The target was a bacterial DUF1905 domain-containing protein.

Target sequence: MEWTWVGEIVEWRGPSPHHFVMTPDFVSLALREISPALTYGWGAIPVEVVLGATTFTTSLFPRGHDYAVPLKLAVRSAEGVSLGDRVHIAIRVRT

Starting minibinder: SVEIEVSLPAYEEPEGLFKLYPVRIVKDGKVYKYGIPFFPEGDGLLPDEITDEQVIELVKEYIAENVDEVILLAILTAQ

All structures described here, and all gains, losses and neutral effects, were computed rather than measured.

The first mutant made Y11H, L20T and F39L in the starting design, the initial reference. Binder Tyr11 had lain against target Tyr40, Gly41 and Ala44 and hydrogen-bonded to Ser59. Binder Leu20 had only grazed the target, while Phe39 had rested on the target's His18, Phe61 and Pro70. Relative to the reference, these mutations weakened the predicted association. His11 and Thr20 settled against target Trp42, and Leu39 kept target His18 and a backbone hydrogen bond to Ser16 but missed Phe61 and Pro70. The smaller side chains at 11 and 39 probably covered less of the target's nonpolar surface.

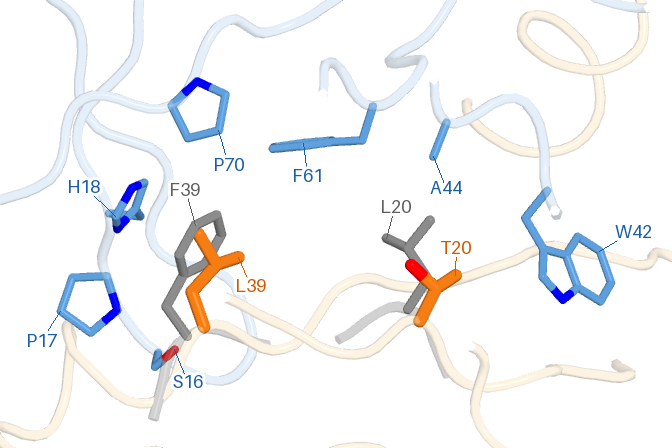
F39L and L20T near target His18, Trp42, Phe61 and Pro70, with old side chains gray, new ones orange and target residues blue. The close-ups each come from a single predicted structure, whose polar contacts are dashed; the text counts only contacts that most of the models share.

The second mutant combined E13D, V23S and E61K. Binder Glu13 had leaned on target Thr58, while the other two positions had no lasting contact. Under these mutations, predicted binding was better, and the mutant became the reference. Asp13 stayed against target Thr58 and added hydrogen bonds to the backbone and side chain of Ser59; binder Ser23 and Lys61 remained unengaged. The shorter acid plausibly held its carboxylate at a better distance for hydrogen bonding, though it was not tested alone.

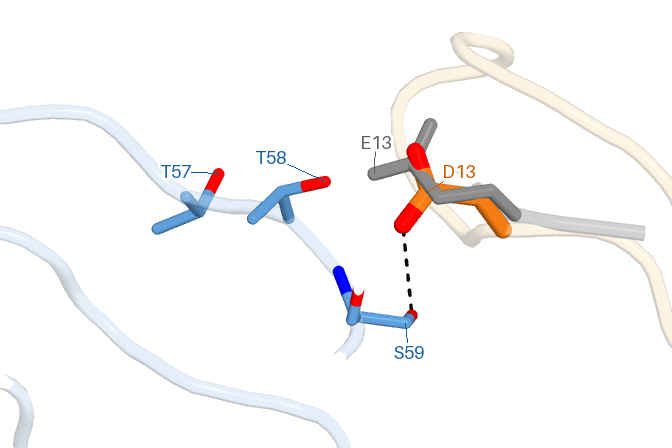
E13D beside target Thr57, Thr58 and Ser59.

Next came K33R, L72R and L76E. Binder Lys33 had lain against target Trp42 and binder Leu76 against target Gly64, while position 72 had no steady partner. The prediction was that these mutations would severely compromise binding. Arg33 only brushed target Trp42, Arg72 found no partner, and Glu76 still met target Gly64. Elsewhere, binder Tyr11 lost target Ser59. Poorer cover of the tryptophan ring may have contributed, but the three effects could not be separated.

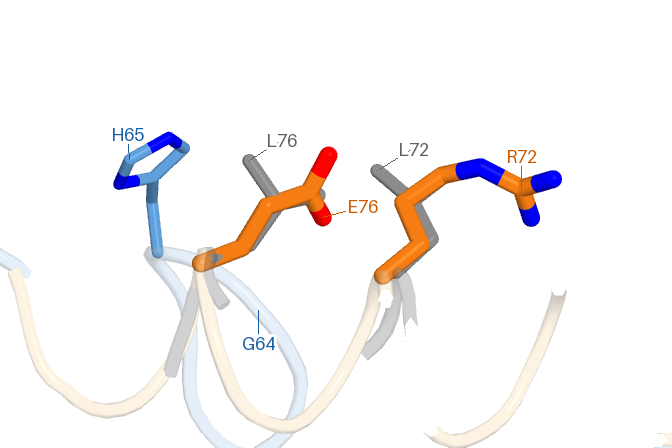
L76E and L72R with target Gly64 and His65.

L17D and D43L changed two binder loops. Leu17 had touched target Pro70 and Lys72; binder Asp43 had touched target Pro17 and formed a salt bridge with Arg76, but sat near the like-charged target Glu11. The pair was evaluated for its effect on binding, and the computed call was favorable, so both were carried forward. Asp17 formed a salt bridge with target Lys72, and Leu43 rested on target Ser16. The new charge pair, relief of the repulsion, or both apparently outweighed the lost bridge.

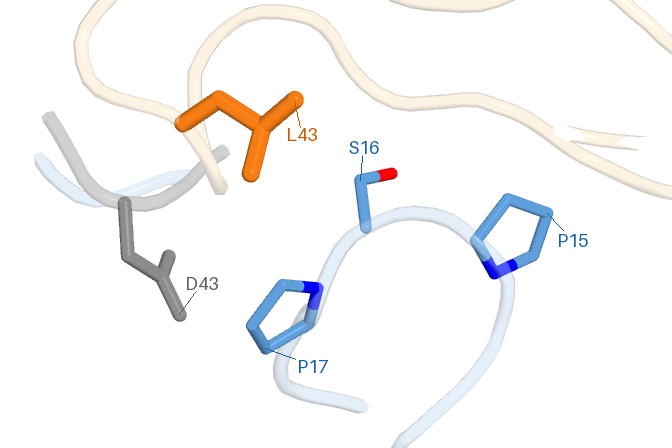
D43L near target Pro15, Ser16 and Pro17, with the old binder laid onto the new pose.

P14G and F38W followed. Binder Pro14 had skimmed target Ser59, and binder Phe38, in the fourth strand, had covered target Pro15 and Ser16. The predicted call was greatly reduced binding. The binder shifted on the target, with Trp38 now against target Trp42 and binder Leu20 parted from target Phe61. The larger ring may not have fitted the old site, and glycine may have loosened its loop.

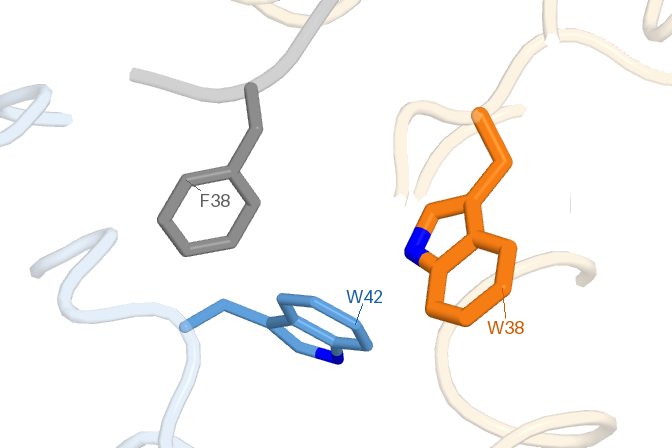
F38W and target Trp42, with the old binder laid onto the new pose.

E12V and G35A altered two binder strands. Glu12 had made no persistent contact, and Gly35 had been just within reach of target Trp42. Relative to the reference, the pair left the predicted association about the same and was not kept. Val12 stayed uninvolved, Ala35 met target Trp42, and binder Tyr62 gained a hydrogen bond to target Trp12. These additions were seemingly too modest to matter.

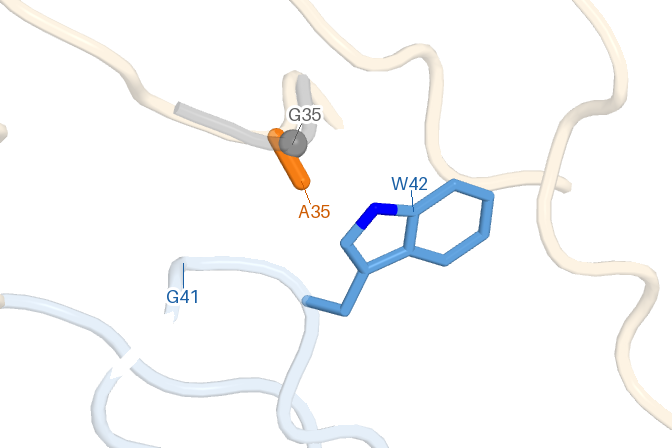
G35A beside target Gly41 and Trp42.

The seventh mutant carried D17N and Y34R. Binder Asp17 had paired with target Lys72, and binder Tyr34 had hydrogen-bonded to the backbone of target Pro62. Under these mutations, modelled binding was far worse. The binder could not be placed reliably, so there were no new contacts to interpret. Neutralizing the acid and adding a positive charge near target Arg63 were both possible causes.

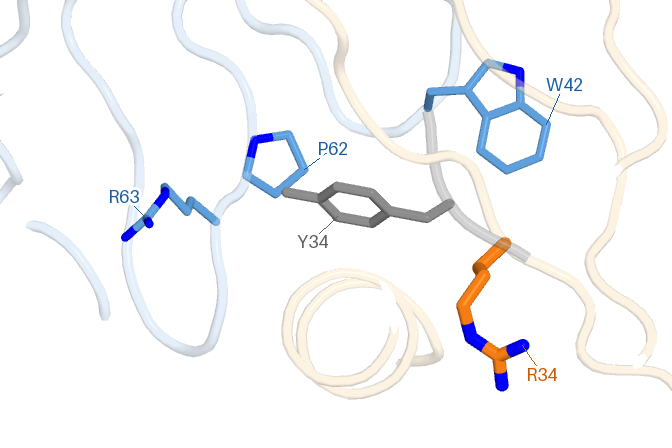
Y34R near target Trp42, Pro62 and Arg63, with the mutant laid onto the reference pose.

G35T and T77N were then tried together. Binder Gly35 had lightly touched target Trp42, while binder Thr77, in the second helix, had met target Pro62 and hydrogen-bonded to the backbone of Gly64. Binding was expected to be essentially untouched, and the reference stood. Thr35 lay against target Trp42, and Asn77 contacted target Gly64, with its backbone bonding to that residue and to target Arg32. One set of polar contacts seemed to have replaced another of similar worth.

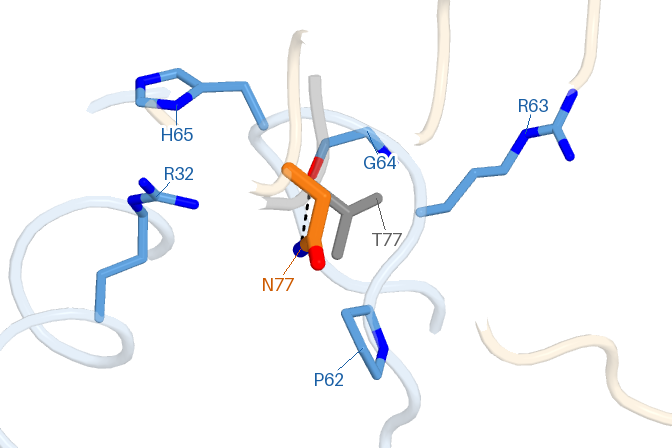
T77N among target Arg32, Pro62, Gly64 and His65.

D13N and E41R replaced two acids in the binder's loops. Asp13 had engaged target Thr58 and Ser59, and Glu41 had lain along target Lys72 and Leu73, hydrogen-bonding to the latter's backbone. On evaluation, the computed effect on binding was unfavorable. Asn13 lost the hydrogen bonds, Arg41 had no stable contact, and the bridge from binder Asp17 to target Lys72 disappeared. An amide probably accepted hydrogen bonds less well than a carboxylate, and the lysine may have repelled the new arginine.

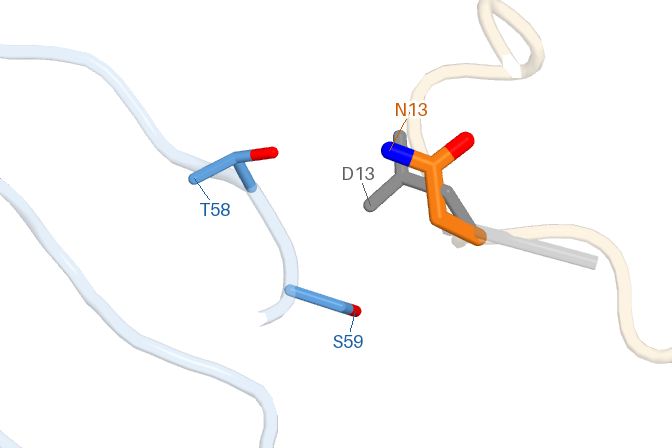
D13N beside target Thr58 and Ser59.

The tenth mutant made E41D and L73D. Binder Glu41 had reached target Lys72 and Leu73, and the binder's own Leu73, in the second helix, had rested on target Arg63. The prediction was a large reduction in binding. Both aspartates made only glancing contact, with no salt bridge to the arginine, and binder Tyr11 lost target Ala44 and Ser59. Aspartate was perhaps too short at 41 and too polar to replace leucine's packing at 73.

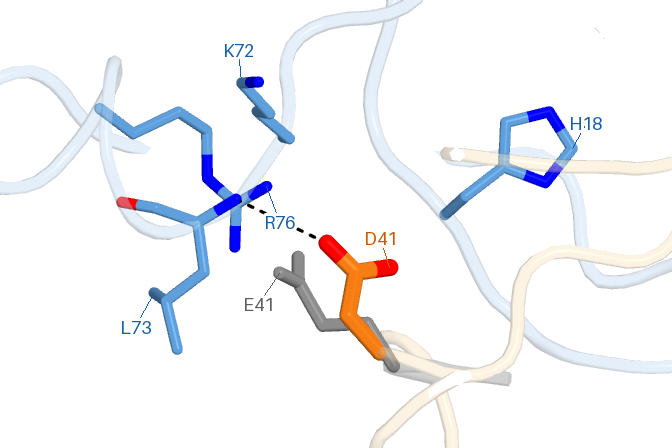
E41D near target His18, Lys72, Leu73 and Arg76.

F18W was then paired with E41D. Binder loop residue Phe18 had contacted target Ser59, Phe61 and Pro70, and binder Glu41 had lain along target Lys72 and Leu73. Relative to the reference, the pair weakened the computed association. Trp18 kept those partners and added a hydrogen bond to target Thr58, but binder Tyr11 lost target Ser59. Asp41 held the bond to the target Leu73 backbone without the packing. The bulkier ring may have disturbed binder Tyr11, while the shorter acid likely covered less surface.

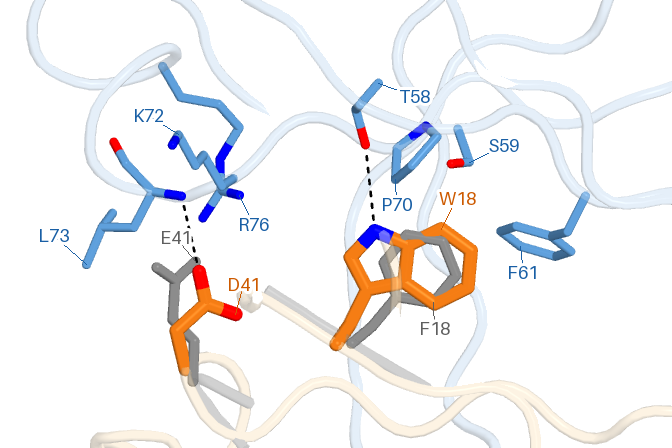
F18W and E41D with target Thr58, Ser59, Phe61, Pro70, Lys72 and Leu73.

D13Y and L76F came next. Binder Asp13 had hydrogen-bonded to target Ser59, and binder Leu76 had touched target Gly64 and His65. Under these mutations, predicted binding was worse. Phe76 kept the same neighbors, but Tyr13 turned to target Tyr40, and binder Tyr11 lost target Ala44 and Ser59. Loss of the hydrogen bonds around that serine was the likelier cause.

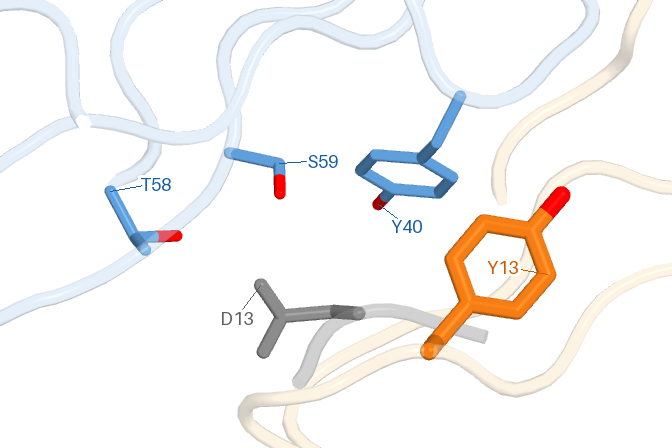
D13Y with target Tyr40, Thr58 and Ser59.

The thirteenth mutant combined P37F, F38Q and Q79H. In the binder, Pro37 had sat against target Trp12 and Phe61, Phe38 had covered target Pro15 and Ser16, and Gln79 had hydrogen-bonded to target His65. These mutations were expected to compromise binding badly. Phe37 exchanged target Trp12 for Pro62, Gln38 hydrogen-bonded to target Ser16, and His79 scarcely reached target His65. Binder Phe18 and Leu20 both lost target Phe61, suggesting a disrupted hydrophobic center for which new polar contacts could not compensate.

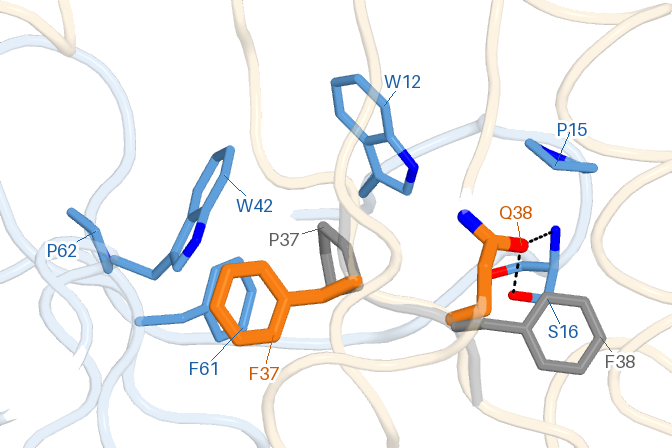
P37F and F38Q among target Trp12, Pro15, Ser16, Phe61 and Pro62.

L8Q and L76E followed. Binder Leu8, in a loop, had no regular contact, while binder Leu76 had touched target Gly64 and His65. The computed verdict on binding was favorable, and this mutant became the reference. Gln8 stayed off the target, Glu76 retained target Gly64, and binder Ala10 gained contact with target Trp42. These small changes did not clearly explain the gain. L76E had also been in the much poorer third mutant, which pointed to K33R or L72R as the trouble there, although the background differed.

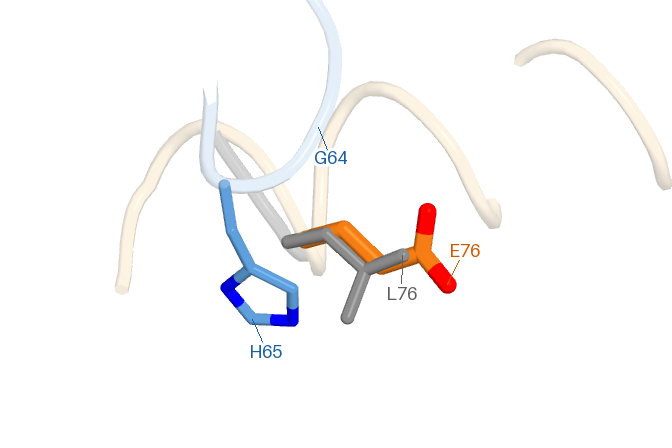
L76E beside target Gly64 and His65.

K33V, Y34T and F39M changed the binder's fourth strand and the loop after it. Lys33 had lain on target Trp42, Tyr34 had bonded to the target Pro62 backbone, and Phe39 had contacted target His18, Phe61 and Pro70. The predicted call was sharply reduced binding. Val33 and Thr34 only grazed target Trp42, and Met39, like leucine before it, kept target Ser16 and His18 but missed Phe61 and Pro70. The short branched residues probably lacked reach, and a flexible chain seemed a poor substitute for the flat ring.

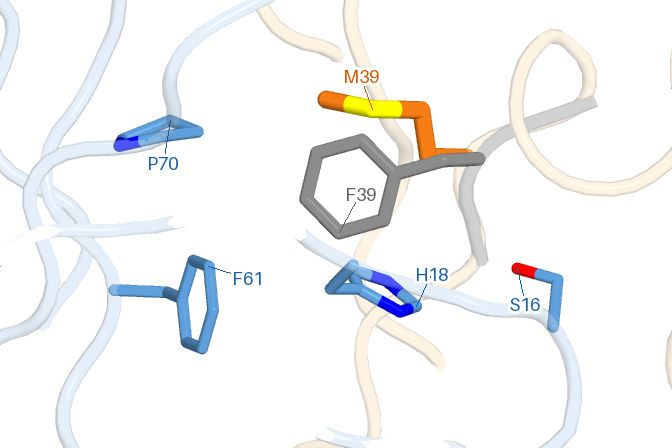
F39M with target Ser16, His18, Phe61 and Pro70.

E41R and L43E fell in one binder loop. Glu41 had engaged target Lys72 and Leu73, whereas Leu43 in this reference had only skirted target Pro15, Ser16 and Pro17. Relative to the reference, the pair greatly weakened the modelled association. Glu43 touched target Pro17 and formed a salt bridge with Arg76, but binder Arg41 again found no steady partner. Arginine was probably ill suited to this positive patch, and an acid at 43 did not make up for it.

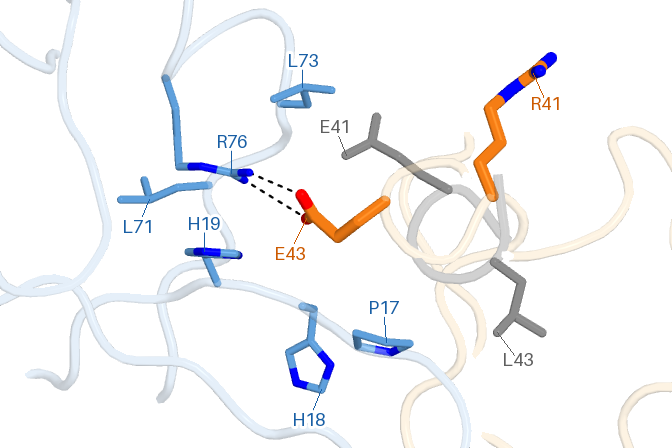
L43E and E41R near target Pro17, Leu73 and Arg76, with the old binder laid onto the new pose.

The seventeenth mutant made D17Q, E69V and T77E. In the binder, Asp17 had paired with target Lys72, Glu69 had hydrogen-bonded to target Trp12, and Thr77 had met target Pro62 and Gly64. Under these mutations, computed binding was worse. Gln17 hydrogen-bonded to target Thr58 and the Thr57 backbone and still touched Lys72, without the salt bridge. Binder Val69 and Glu77 both fell out of contact. The missing charge pair and a less engaged second helix could each have contributed.

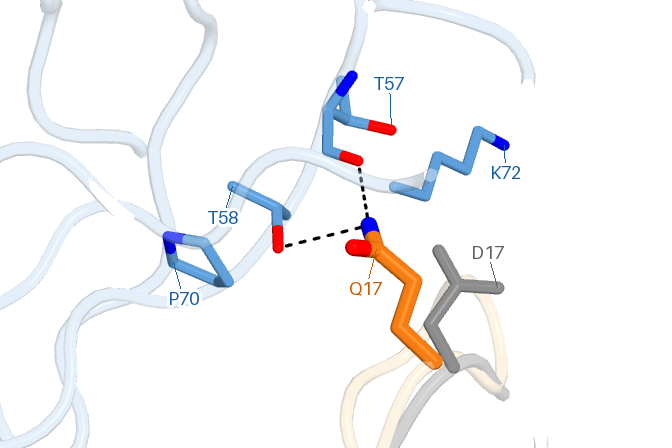
D17Q among target Thr57, Thr58, Pro70 and Lys72.

Y11I, F39L and Y62S replaced three binder aromatics. Tyr11 had contacted target Tyr40, Ala44 and Ser59; Phe39 had met target His18, Phe61 and Pro70; and Tyr62, in the first helix, had covered target Trp12, Gly14 and Pro15. The prediction was that binding would be heavily compromised. Ile11 touched target Tyr40 and Gly41 but had no hydroxyl to offer Ser59. Binder Leu39 again missed target Phe61 and Pro70, and Ser62 kept only target Pro15. Thinner packing across these sites likely explained the drop.

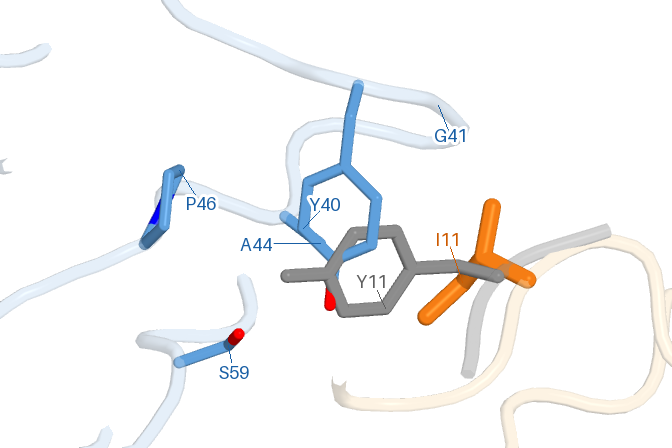
Y11I near target Tyr40, Gly41, Ala44, Pro46 and Ser59.

Another mutant joined D13Q with F39Y. Binder Asp13 had held target Thr58 and Ser59, and binder Phe39 had nestled against target His18, Phe61 and Pro70. The computed call on binding was strongly unfavorable. Gln13 only brushed target Tyr40, binder Tyr11 lost target Ala44 and Ser59, and Tyr39 kept its other partners but lost target Phe61. The longer, neutral amide probably could not sustain the bonds to the serine, and the added hydroxyl may have suited the nonpolar site poorly.

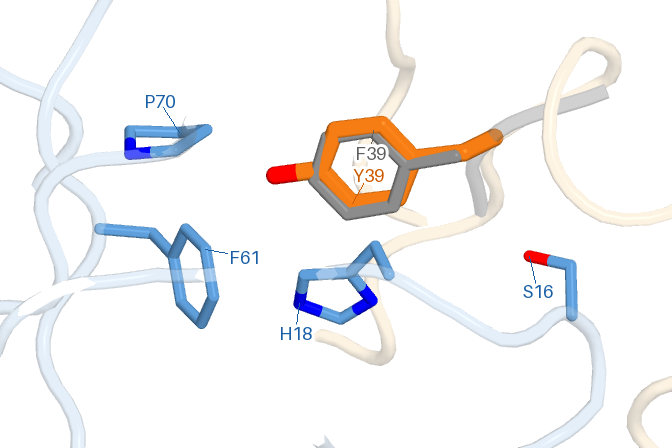
F39Y with target Ser16, His18, Phe61 and Pro70.

The best design was the fourteenth mutant, which carried L8Q, E13D, L17D, V23S, D43L, E61K and L76E. It was predicted to bind far better than the start, with a confidently modelled interface.

Final sequence: SVEIEVSQPAYEDPEGDFKLYPSRIVKDGKVYKYGIPFFPEGLGLLPDEITDEQVIELVKKYIAENVDEVILLAIETAQ

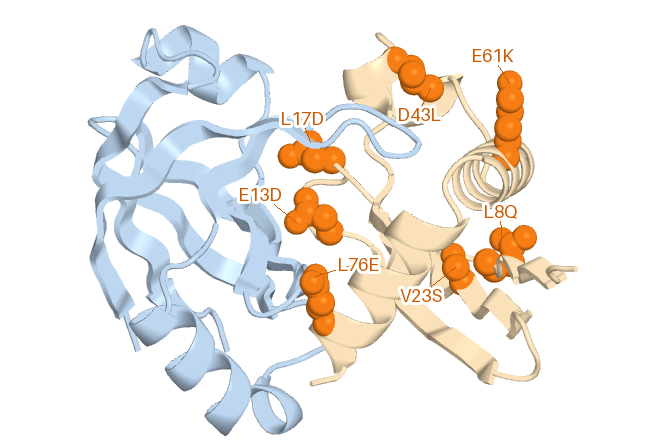
The final complex, with the target pale blue, the binder pale orange and side chains that differ from the start as orange spheres.

The predictions favored a binder with a closely fitted nonpolar center. That meant phenylalanine at 39 against target His18, Phe61 and Pro70, with binder Phe18 and Pro37 also meeting target Phe61, and binder Phe38 and Tyr62 covering the target stretch from Trp12 to Ser16. Around this center they favored polar groups of the right length and charge: tyrosine at 11 and aspartate at 13 for target Ser59, aspartate at 17 for target Lys72, and glutamate at 41 for the target Leu73 backbone. Lysine at 33 on target Trp42 and tyrosine at 34 by the target Pro62 backbone also appeared worth keeping, while binder positions 12, 35, 76 and 77 tolerated some change.

The predictions disfavored leucine, methionine or tyrosine at 39, larger rings at 18, 37 or 38, neutral replacements for the aspartates at 13 and 17, and arginine or aspartate at 41. A new hydrogen bond or salt bridge did not reliably help when existing packing was lost, and loss of the bond from binder Tyr11 to target Ser59 was a recurring sign of poorer predicted binding. Because every mutant changed several residues, these preferences were inferences from combinations, best supported at binder positions 13, 39 and 41.